Mutational analysis of a minibinder against rifampin ADP-ribosyl transferase

The target is rifampin ADP-ribosyl transferase, a bacterial enzyme that inactivates the antibiotic rifampin. The site comprises a largely hydrophobic helical face, a neighbouring helix and adjacent loops, and the binder is a 65-residue, three-helix protein.

Target sequence: MSCLTPRRSSLVRPGSSGQYSGAMHQALDDGPFFHGTKADLGIGDLLTAGFRSNYRPEIVMNHIYFTALRDGAGLAAELATGDGAPRVYVVEPTGDFENDPNVTDKKFPGNPTHSYRSAEPLRVVGEITDWTRPEPESLQRMRDRLAAIAADDRGEIIN

Starting binder sequence: MTKKQKKEALELVEDFINYIVDSEGFDIFQDWLDEILAAKSEEEFQKVMKKYRKKLDEFKKELAQ

In silico complex, binder last:
């Protein structure tokens, strides 16, 4: 699970300059890049790695994630943890970045979700509001159904 | 659903979530969840899972083109 859901990180999306796939892939996406979150940020703010994992709060994330796909960032924002409204920021990496290894060159070559990550900060350079939003009821239904599948009736399965 | 069925379903679902990039993928995912959760027997469950494992590969292939 990589880039589109809070299961990986509320801050997923992507990439690295200079990375090659086994097939000659064209240049990395050249922007615009997006980051979905419930944090309230301003133009010029820096997003840094070091957020806690959504799944393992004791784990500090070493990368910050971003994507070239605005609706992917929008879904990440809707599913992010926190009390704020979902927001999608336009971001620029301030250093090297790479394709997100969680979705890159898996069963099929390439980076089909256009997902990237960096250990260096991202700079907020704008905000969009025109991504396609699922209806709130549909989002809640999805969360409920995922919880039903993930429910652990027995606590720890390894006794 | 049995614990084993939940584990199998979760593996497929977590794999699919990684590839949802827009509202179309989100809607497809919801339809798959509904059918998986509606299965009433082990036989029906395995039939649904086999179908969706195949469809997920097709989805990824189309997305990666």
């Amino acid at each position: 699970m990589s880039c589109l859901t809070p299961r990986r990180s509320s801050l997923v999306r992507p990439g690295s300059s200079g990375q090659y796939s086994g097939a000659m892939h064209q240049a990395l996406d050249d922007g615009p890049f997006f980051h979905g979150t419930k944090a309230d940020l301003g133009i010029g703010d820096l997003l840094t790695a070091g957020f806690r994992s959504n799944y393992r709060p004791e784990i500090v994330m070493n990368h910050i994630y971003f994507t070239a796909l605005r609706d992917g960032a929008g879904l990440a924002a809707e599913l992010a943890t926190g009390d704020g409204a979902p927001r999608v920021y336009v971001v620029e990496p301030t250093g090297d970045f790479e394709n997100d290894p969680n979705v890159t060159d898996k069963k099929f070559p390439g980076n089909p979700t256009h997902s990237y990550r960096s250990a260096e900060p991202l700079r907020v350079v704008g905000e969009i509001t025109d991504w396609t939003r699922p209806e709130p009821e549909s989002l809640q239904r999805m969360r409920d159904r995922l919880a039903a599948i993930a429910a652990d009736d027995r606590g720890e399965i390894i006794n | 659903m049995t614990k084993k069925q939940k584990k199998e379903a979760l593996e497929l679902v977590e794999d699919f979530i990684n590839y949802i990039v827009d509202s179309e993928g989100f809607d497809i995912f919801q339809d798959w969840l509904d059918e998986i959760l509606a299965a009433k027997s082990e036989e029906e469950f395995q039939k649904v899972m086999k179908k969706y494992r195949k469809k997920l590969d097709e989805f990824k292939k189309e997305l990666a083109q």

Structures and outcomes alike are computed rather than measured, with each change in binding reflecting how a predictive model rates that mutant's interface. Residues numbered above 65 belong to the target, and lower numbers to the binder unless stated otherwise.

Initially, binder helices 1 and 2 lie against the target helix bearing Met142, Arg145, Leu146 and Ile149, while helix 3 meets the loop bearing Lys107 and Phe108. Each mutant is built on and compared with the working design, the best obtained up to that point.

1. E14D+L33F alters Glu14 in helix 1, which has no steady partner, and Leu33 in helix 2, which rests on Arg145. The mutant is predicted to bind worse and is set aside. Asp14 remains unengaged, while Phe33 spreads over Met142, Arg145, Leu146 and Ile149. The ring may crowd this face, although the shorter aspartate could also weaken the binder's helix.

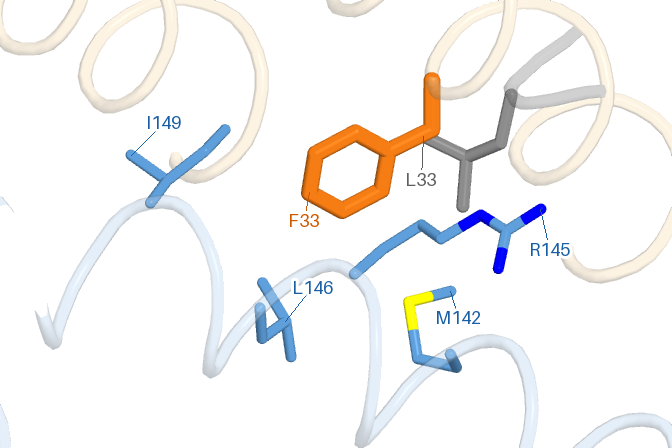
L33F beside target Met142, Arg145, Leu146 and Ile149, with the old side chain gray, the new one orange and target residues blue. Only one of the repeated predictions is pictured each time, with dashes for its possible hydrogen bonds; some don't hold up in repeat predictions, and the text doesn't count them.

2. I17F+Y19W+S23M enlarges Ile17, which lies on Leu146, Tyr19, which lies on Val103 and Pro112, and Ser23, which grazes Thr132. Predicted affinity is about the same, and the starting design stays. Phe17 adds Leu79 and Met142, Trp19 adds Thr113, and Met23 settles on Thr132 and Pro134. The broader packing brings no net benefit, perhaps because gains and costs cancel.

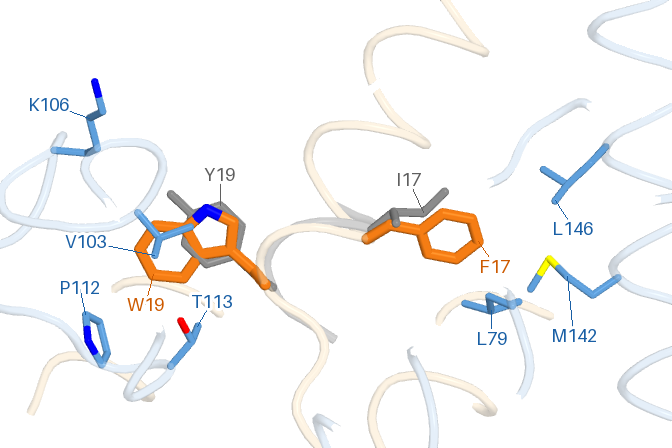
I17F and Y19W with target Leu79, Val103, Pro112, Thr113, Met142 and Leu146.

3. I17M+Y19I+F29M revisits Ile17 on Leu146 and Tyr19 on Val103 and Pro112, and replaces Phe29, which covers Met142 and Leu146. This mutant comes out far behind in the prediction and is dropped. No reliable binding arrangement emerges, so the loss cannot be traced to a particular contact.

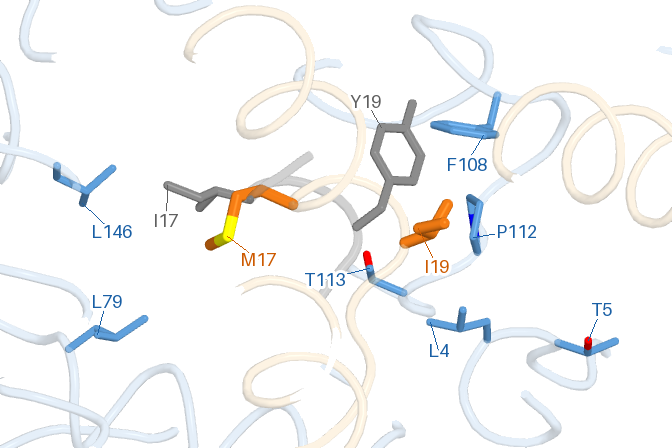
Y19I and I17M with target Leu79, Phe108, Pro112, Thr113 and Leu146.

4. I17F alone replaces the helix 1 isoleucine that touches Leu146. Predicted affinity is far lower, and Ile17 is retained. The ring again reaches Leu79, Met142 and Leu146, so lost packing at this position is not the explanation. The result suggests that Y19W, S23M or both offset a costly phenylalanine in mutant 2.

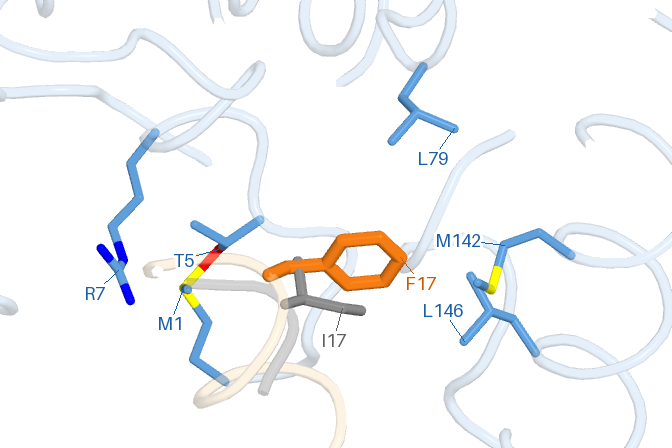
I17F with target Leu79, Met142 and Leu146.

5. S23A+D34P+L63F changes Ser23 near Thr132, Asp34, which forms salt bridges with Arg141 and Arg145, and Leu63, which rests on Pro112. The mutant is predicted to bind much worse and is discarded. Its placement on the target is uncertain. Proline is a plausible culprit, since it removes the negative charge and tends to disrupt helices, but it is not tested alone.

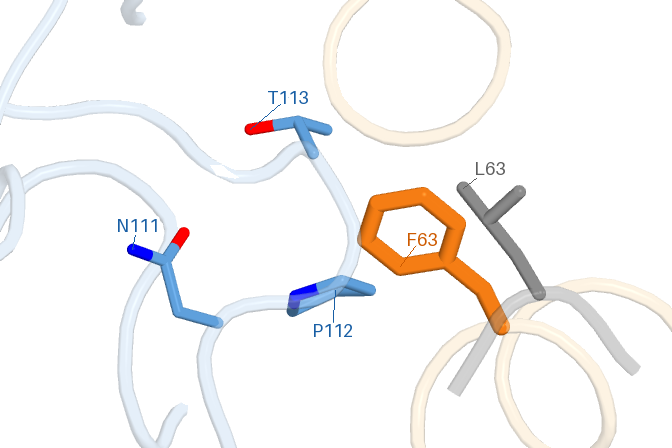
L63F, overlaid on the earlier design's pose, with target Asn111, Pro112 and Thr113.

6. A9V+A64S replaces Ala9, which brushes Ile149, and Ala64, which lightly touches Phe108, Pro109 and Pro112. Predicted affinity is much lower, so both alanines stay. The model finds no dependable pose. Valine and serine both favor helices less than alanine does, which may matter, but no contacts are available to explain the result.

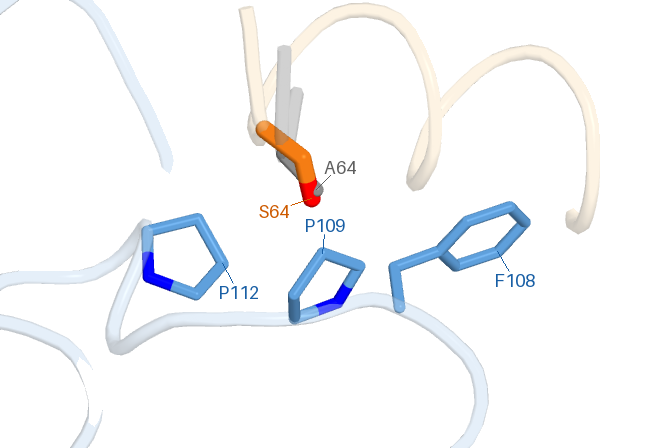
A64S with target Phe108, Pro109 and Pro112.

7. K6R+S23M changes Lys6 in helix 1, which lies against Ile149, and Ser23 in helix 2, which just reaches Thr132. The pair is predicted to bind far better and becomes the working design. Arg6 forms a salt bridge with Asp153, Met23 packs against Thr132 and Pro134, and Leu37 picks up Ala148. The longer side chains probably secure opposite ends of the site, though their shares cannot be separated.

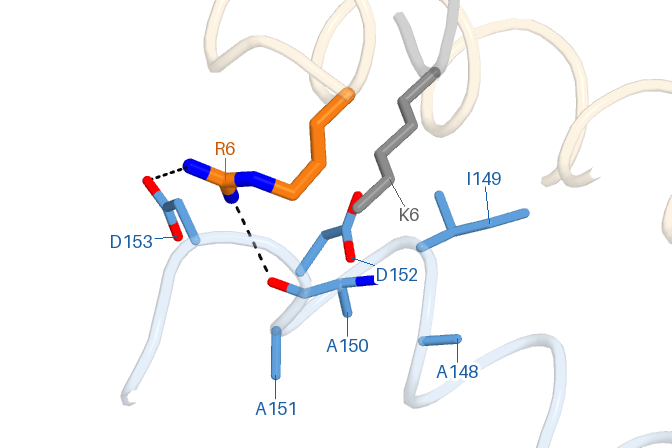
K6R with the target segment from Ala148 to Asp153.

8. F29L shrinks the helix 2 residue that covers Met142 and Leu146. It comes out ahead in the prediction and is carried forward. Leu29 touches only Met142 and Leu33 loses contact with Leu146, but Val13 gains Ile149 and Gln30 gains a hydrogen bond to Ser138. A smaller hydrophobic side chain may let the neighbouring residues seat more closely.

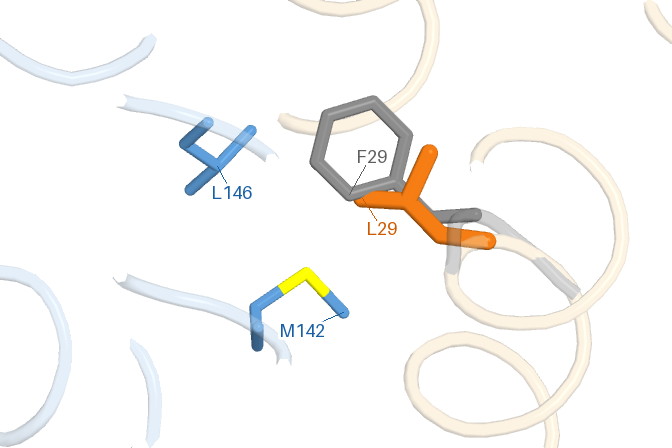
F29L with target Met142 and Leu146.

9. L29Y+Q30K replaces Leu29, on Met142, and Gln30, which also touches Met142 and hydrogen-bonds to Ser138. Predicted affinity is far lower, and the working design stands. The complex cannot be modelled with confidence. Tyrosine restores bulk at position 29, while lysine brings positive charge near Arg141 and Arg145, and either could be responsible.

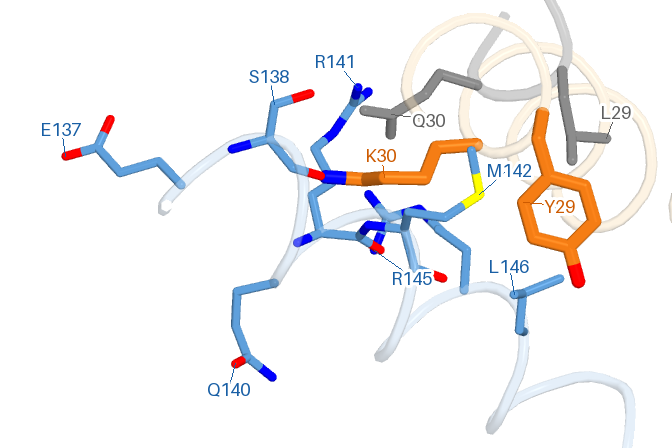
Q30K and L29Y, overlaid on the earlier design's pose, with target Ser138, Arg141, Met142, Arg145 and Leu146.

10. K3N+M23L alters Lys3, in glancing contact with Asp152, and Met23, on Thr132 and Pro134. The prediction is essentially level, and neither mutation is kept. Asn3 meets Asp152 and hydrogen-bonds to the Asp153 backbone, and Leu23 adds Arg133. Helix 1 meanwhile loses packing on Ile149 and Ala150, which may cancel these gains.

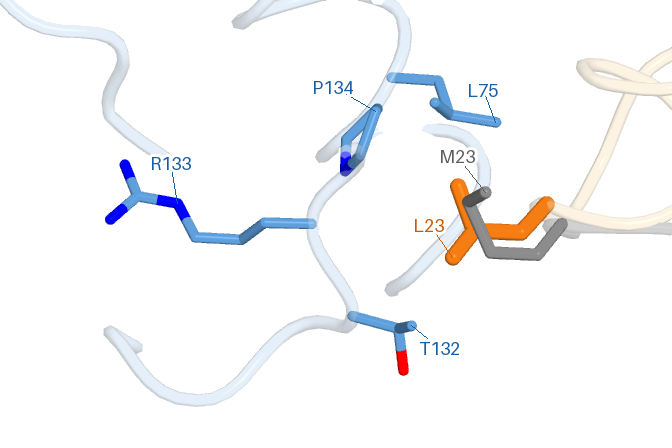
M23L with target Leu75, Thr132, Arg133 and Pro134.

11. E14Q removes the charge from Glu14, which only skims the target's Tyr55 and Arg154. The mutant is predicted to bind about as well and is not adopted. Gln14 still grazes the target's Tyr55, suggesting that a charge at this peripheral position contributes little.

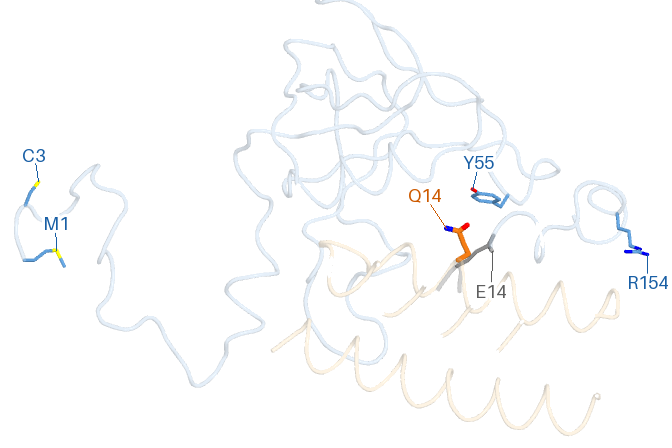
E14Q with target Tyr55 and Arg154.

12. L10F+D15Q+I20L changes Leu10, which sits against Ile149, Ala150 and Arg154, the unengaged Asp15, and the loop residue Ile20, which brushes Gly72 and Leu75. The combination comes out far behind in the prediction and is dropped. No trustworthy pose is obtained. A ring may be too large for the space Leu10 fills, but the three effects are confounded.

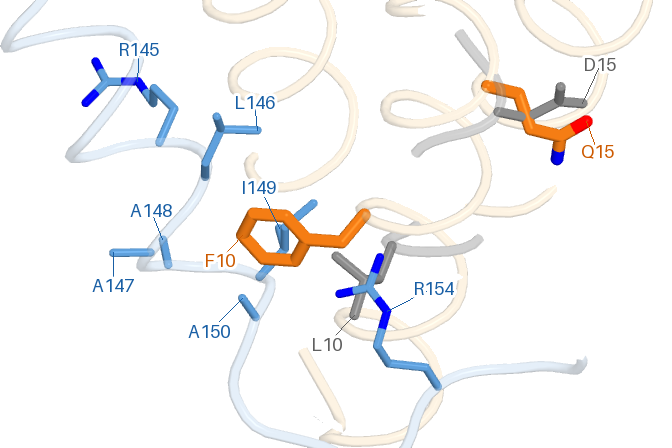
L10F and D15Q, overlaid on the earlier design's pose, with target Leu146, Ile149, Ala150 and Arg154.

13. K60W replaces Lys60 in helix 3, which lies on Phe108. The mutant is predicted to bind much worse, and lysine stays. Trp60 contacts both Lys107 and Phe108, but Val13, Ile17 and Tyr19 lose their packing on Ile149, Leu146 and Pro112, respectively. The bulky indole may shift the binder, although contacts only partly account for so large a loss.

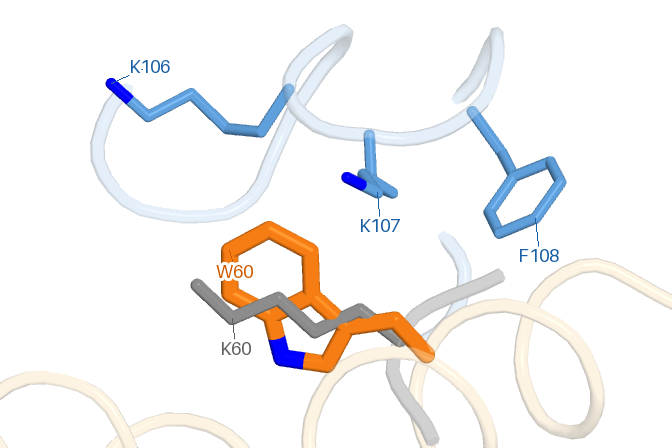
K60W with target Lys106, Lys107 and Phe108.

14. D15E lengthens Asp15 in helix 1, which has no regular contact with the target. Predicted affinity hardly moves, and aspartate is retained. Glu15 is equally unengaged, as befits a position outside the interface. Elsewhere, Arg6 gains hydrogen bonds to the backbone of Ile149 and Ala151, while Ile17, Tyr19 and Val21 lose contacts.

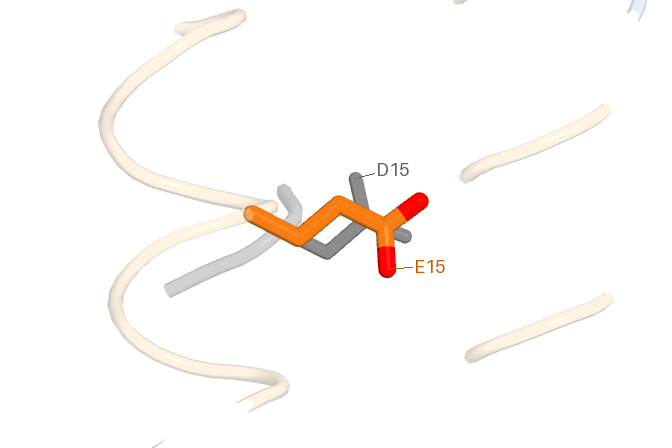
D15E, with no target residue close enough to be drawn.

15. K60E reverses the charge of the lysine resting on Phe108. It comes out behind in the prediction and is not kept. Glu60 still touches Phe108 and forms a salt bridge with Lys107, but Tyr19 loses Pro112 and Phe26 loses Leu75. Since Asp57 already pairs with Lys107, another acid may add little. Together with K60W, this suggests that lysine's slender, positively tipped chain suits the position.

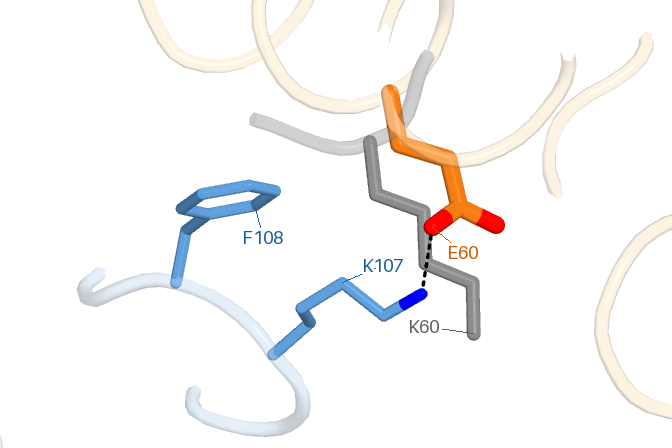
K60E with target Lys107 and Phe108.

16. N18D+L33I+A64V alters Asn18 on Val103, Leu33 on Arg145, and Ala64 at the fringe of Phe108, Pro109 and Pro112. Predicted affinity is far lower, and the mutant is set aside. Asp18 keeps Val103, Ile33 adds Leu146 and Ile149, and Val64 packs on Phe108 and Pro112, while Arg6 and Val13 lose Ile149. A charge beside hydrophobic Val103 or β-branched residues in the helices could each be costly.

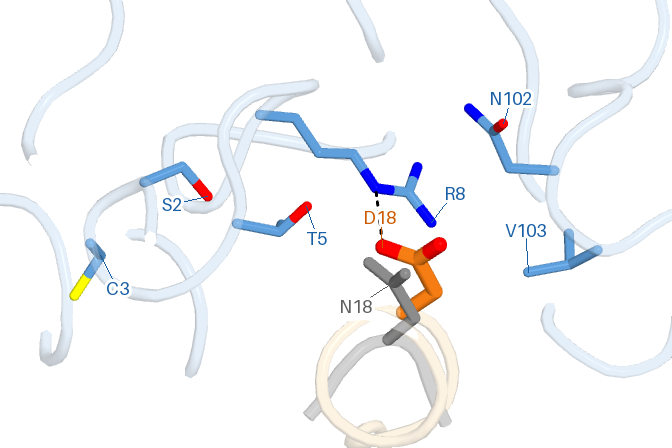
N18D with target Ser2, Cys3, Thr5, Arg8, Asn102 and Val103.

17. I20L+D27N+I36V changes Ile20, which brushes Gly72 and Leu75, and two helix 2 residues without steady partners, Asp27 and Ile36. The mutant is predicted to bind better and becomes the working design. Leu20 packs against Leu75, Asn27 stays unengaged and Val36 just reaches Ile149. Improved hydrophobic fit at Leu75 is a plausible cause, though no mutant isolates it. Its presence here also makes I20L a less likely cause of the loss in mutant 12.

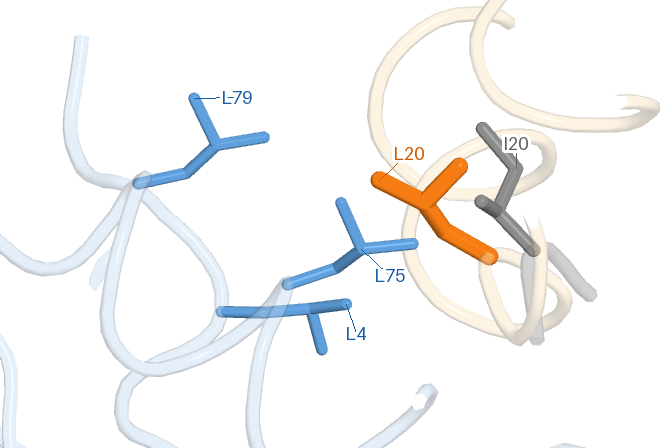
I20L with target Leu4, Leu75 and Leu79.

18. N18E+L20Y replaces Asn18, on Val103, and Leu20, on Leu75. It comes out far behind in the prediction, leaving the working design unchanged. Both new residues keep those partners, and only the contact of Val21 with Gly72 disappears, which hardly explains the loss. Tyrosine may be too bulky, or an acid at position 18 may be unfavorable, as mutant 16 also hints.

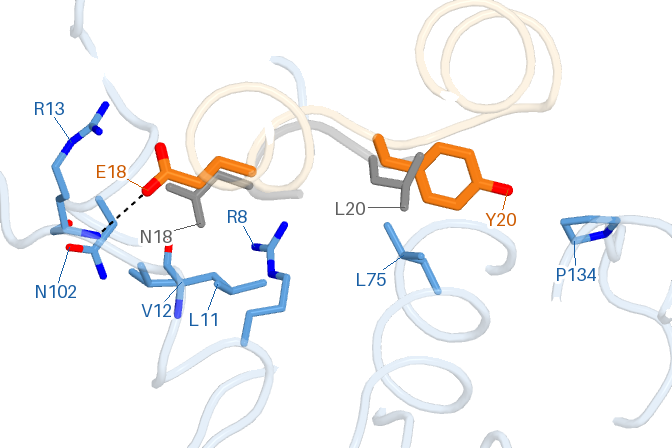
N18E and L20Y with target Arg8, Leu75, Asn102 and Pro134.

19. V21T introduces a hydroxyl at the loop residue Val21, which touches Leu69, Gly72 and Thr113. Predicted affinity is about the same, and valine stays. Thr21 retains Leu69 and Thr113 but not Gly72, suggesting that the small branched shape matters more than being wholly nonpolar.

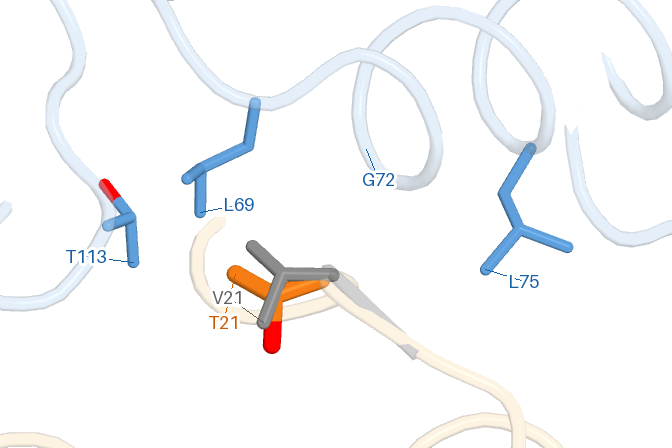
V21T with target Leu69, Gly72, Leu75 and Thr113.

The best design overall is mutant 17, which carries K6R+I20L+S23M+D27N+F29L+I36V. Its interface is modelled with confidence, and it is predicted to bind far better than the starting design.

Final binder sequence: MTKKQRKEALELVEDFINYLVDMEGFNILQDWLDEVLAAKSEEEFQKVMKKYRKKLDEFKKELAQ

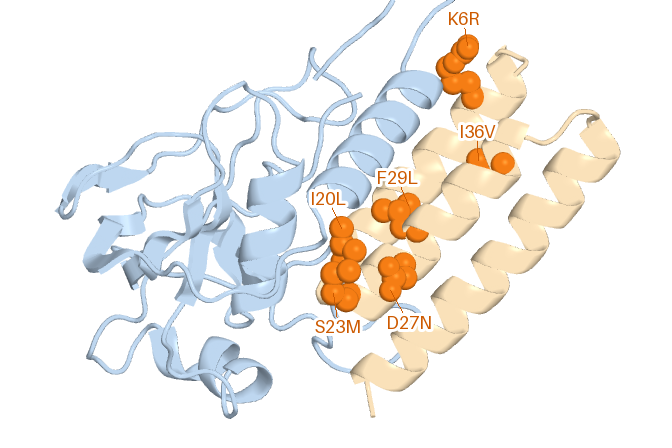
The final complex, with the target pale blue, the binder pale orange and side chains that differ from the start shown as orange spheres.

The predictions favor a binder that covers the target's Met142, Leu146 and Ile149 face with moderately sized aliphatic residues, here Leu10, Val13, Leu29, Leu33 and Leu37, alongside Ala9. Phe26 supplies an aromatic ring against Pro134, Ser138, Leu139 and Met142. Polar contacts border this patch: Asp34 pairs with Arg141 and Arg145, Gln30 hydrogen-bonds to the Ser138 backbone, and Arg6, in the final model, bonds to the backbone of Ile149 and Ala151.

Beyond that face, the predictions favor methionine or leucine at position 23 against Pro134, leucine at 20 against Leu75, and valine or threonine at 21 against Leu69 and Thr113. Asn18 and Tyr19 cover Val103, Asp57 pairs with Lys107, and Lys60, Lys61 and Ala64 rest on Phe108. Positions 14 and 15 accept the conservative changes tested singly.

The clearest things to avoid are phenylalanine at 29, phenylalanine on its own at 17, and tryptophan or glutamate at 60. Combined mutations give weaker warnings against rings at 10, 20 and 33, acids at 18, lysine at 30, proline at 34 and replacement of the alanines at 9 and 64. Larger side chains often touch more of this target without raising predicted affinity, so the predictions favor fit over bulk.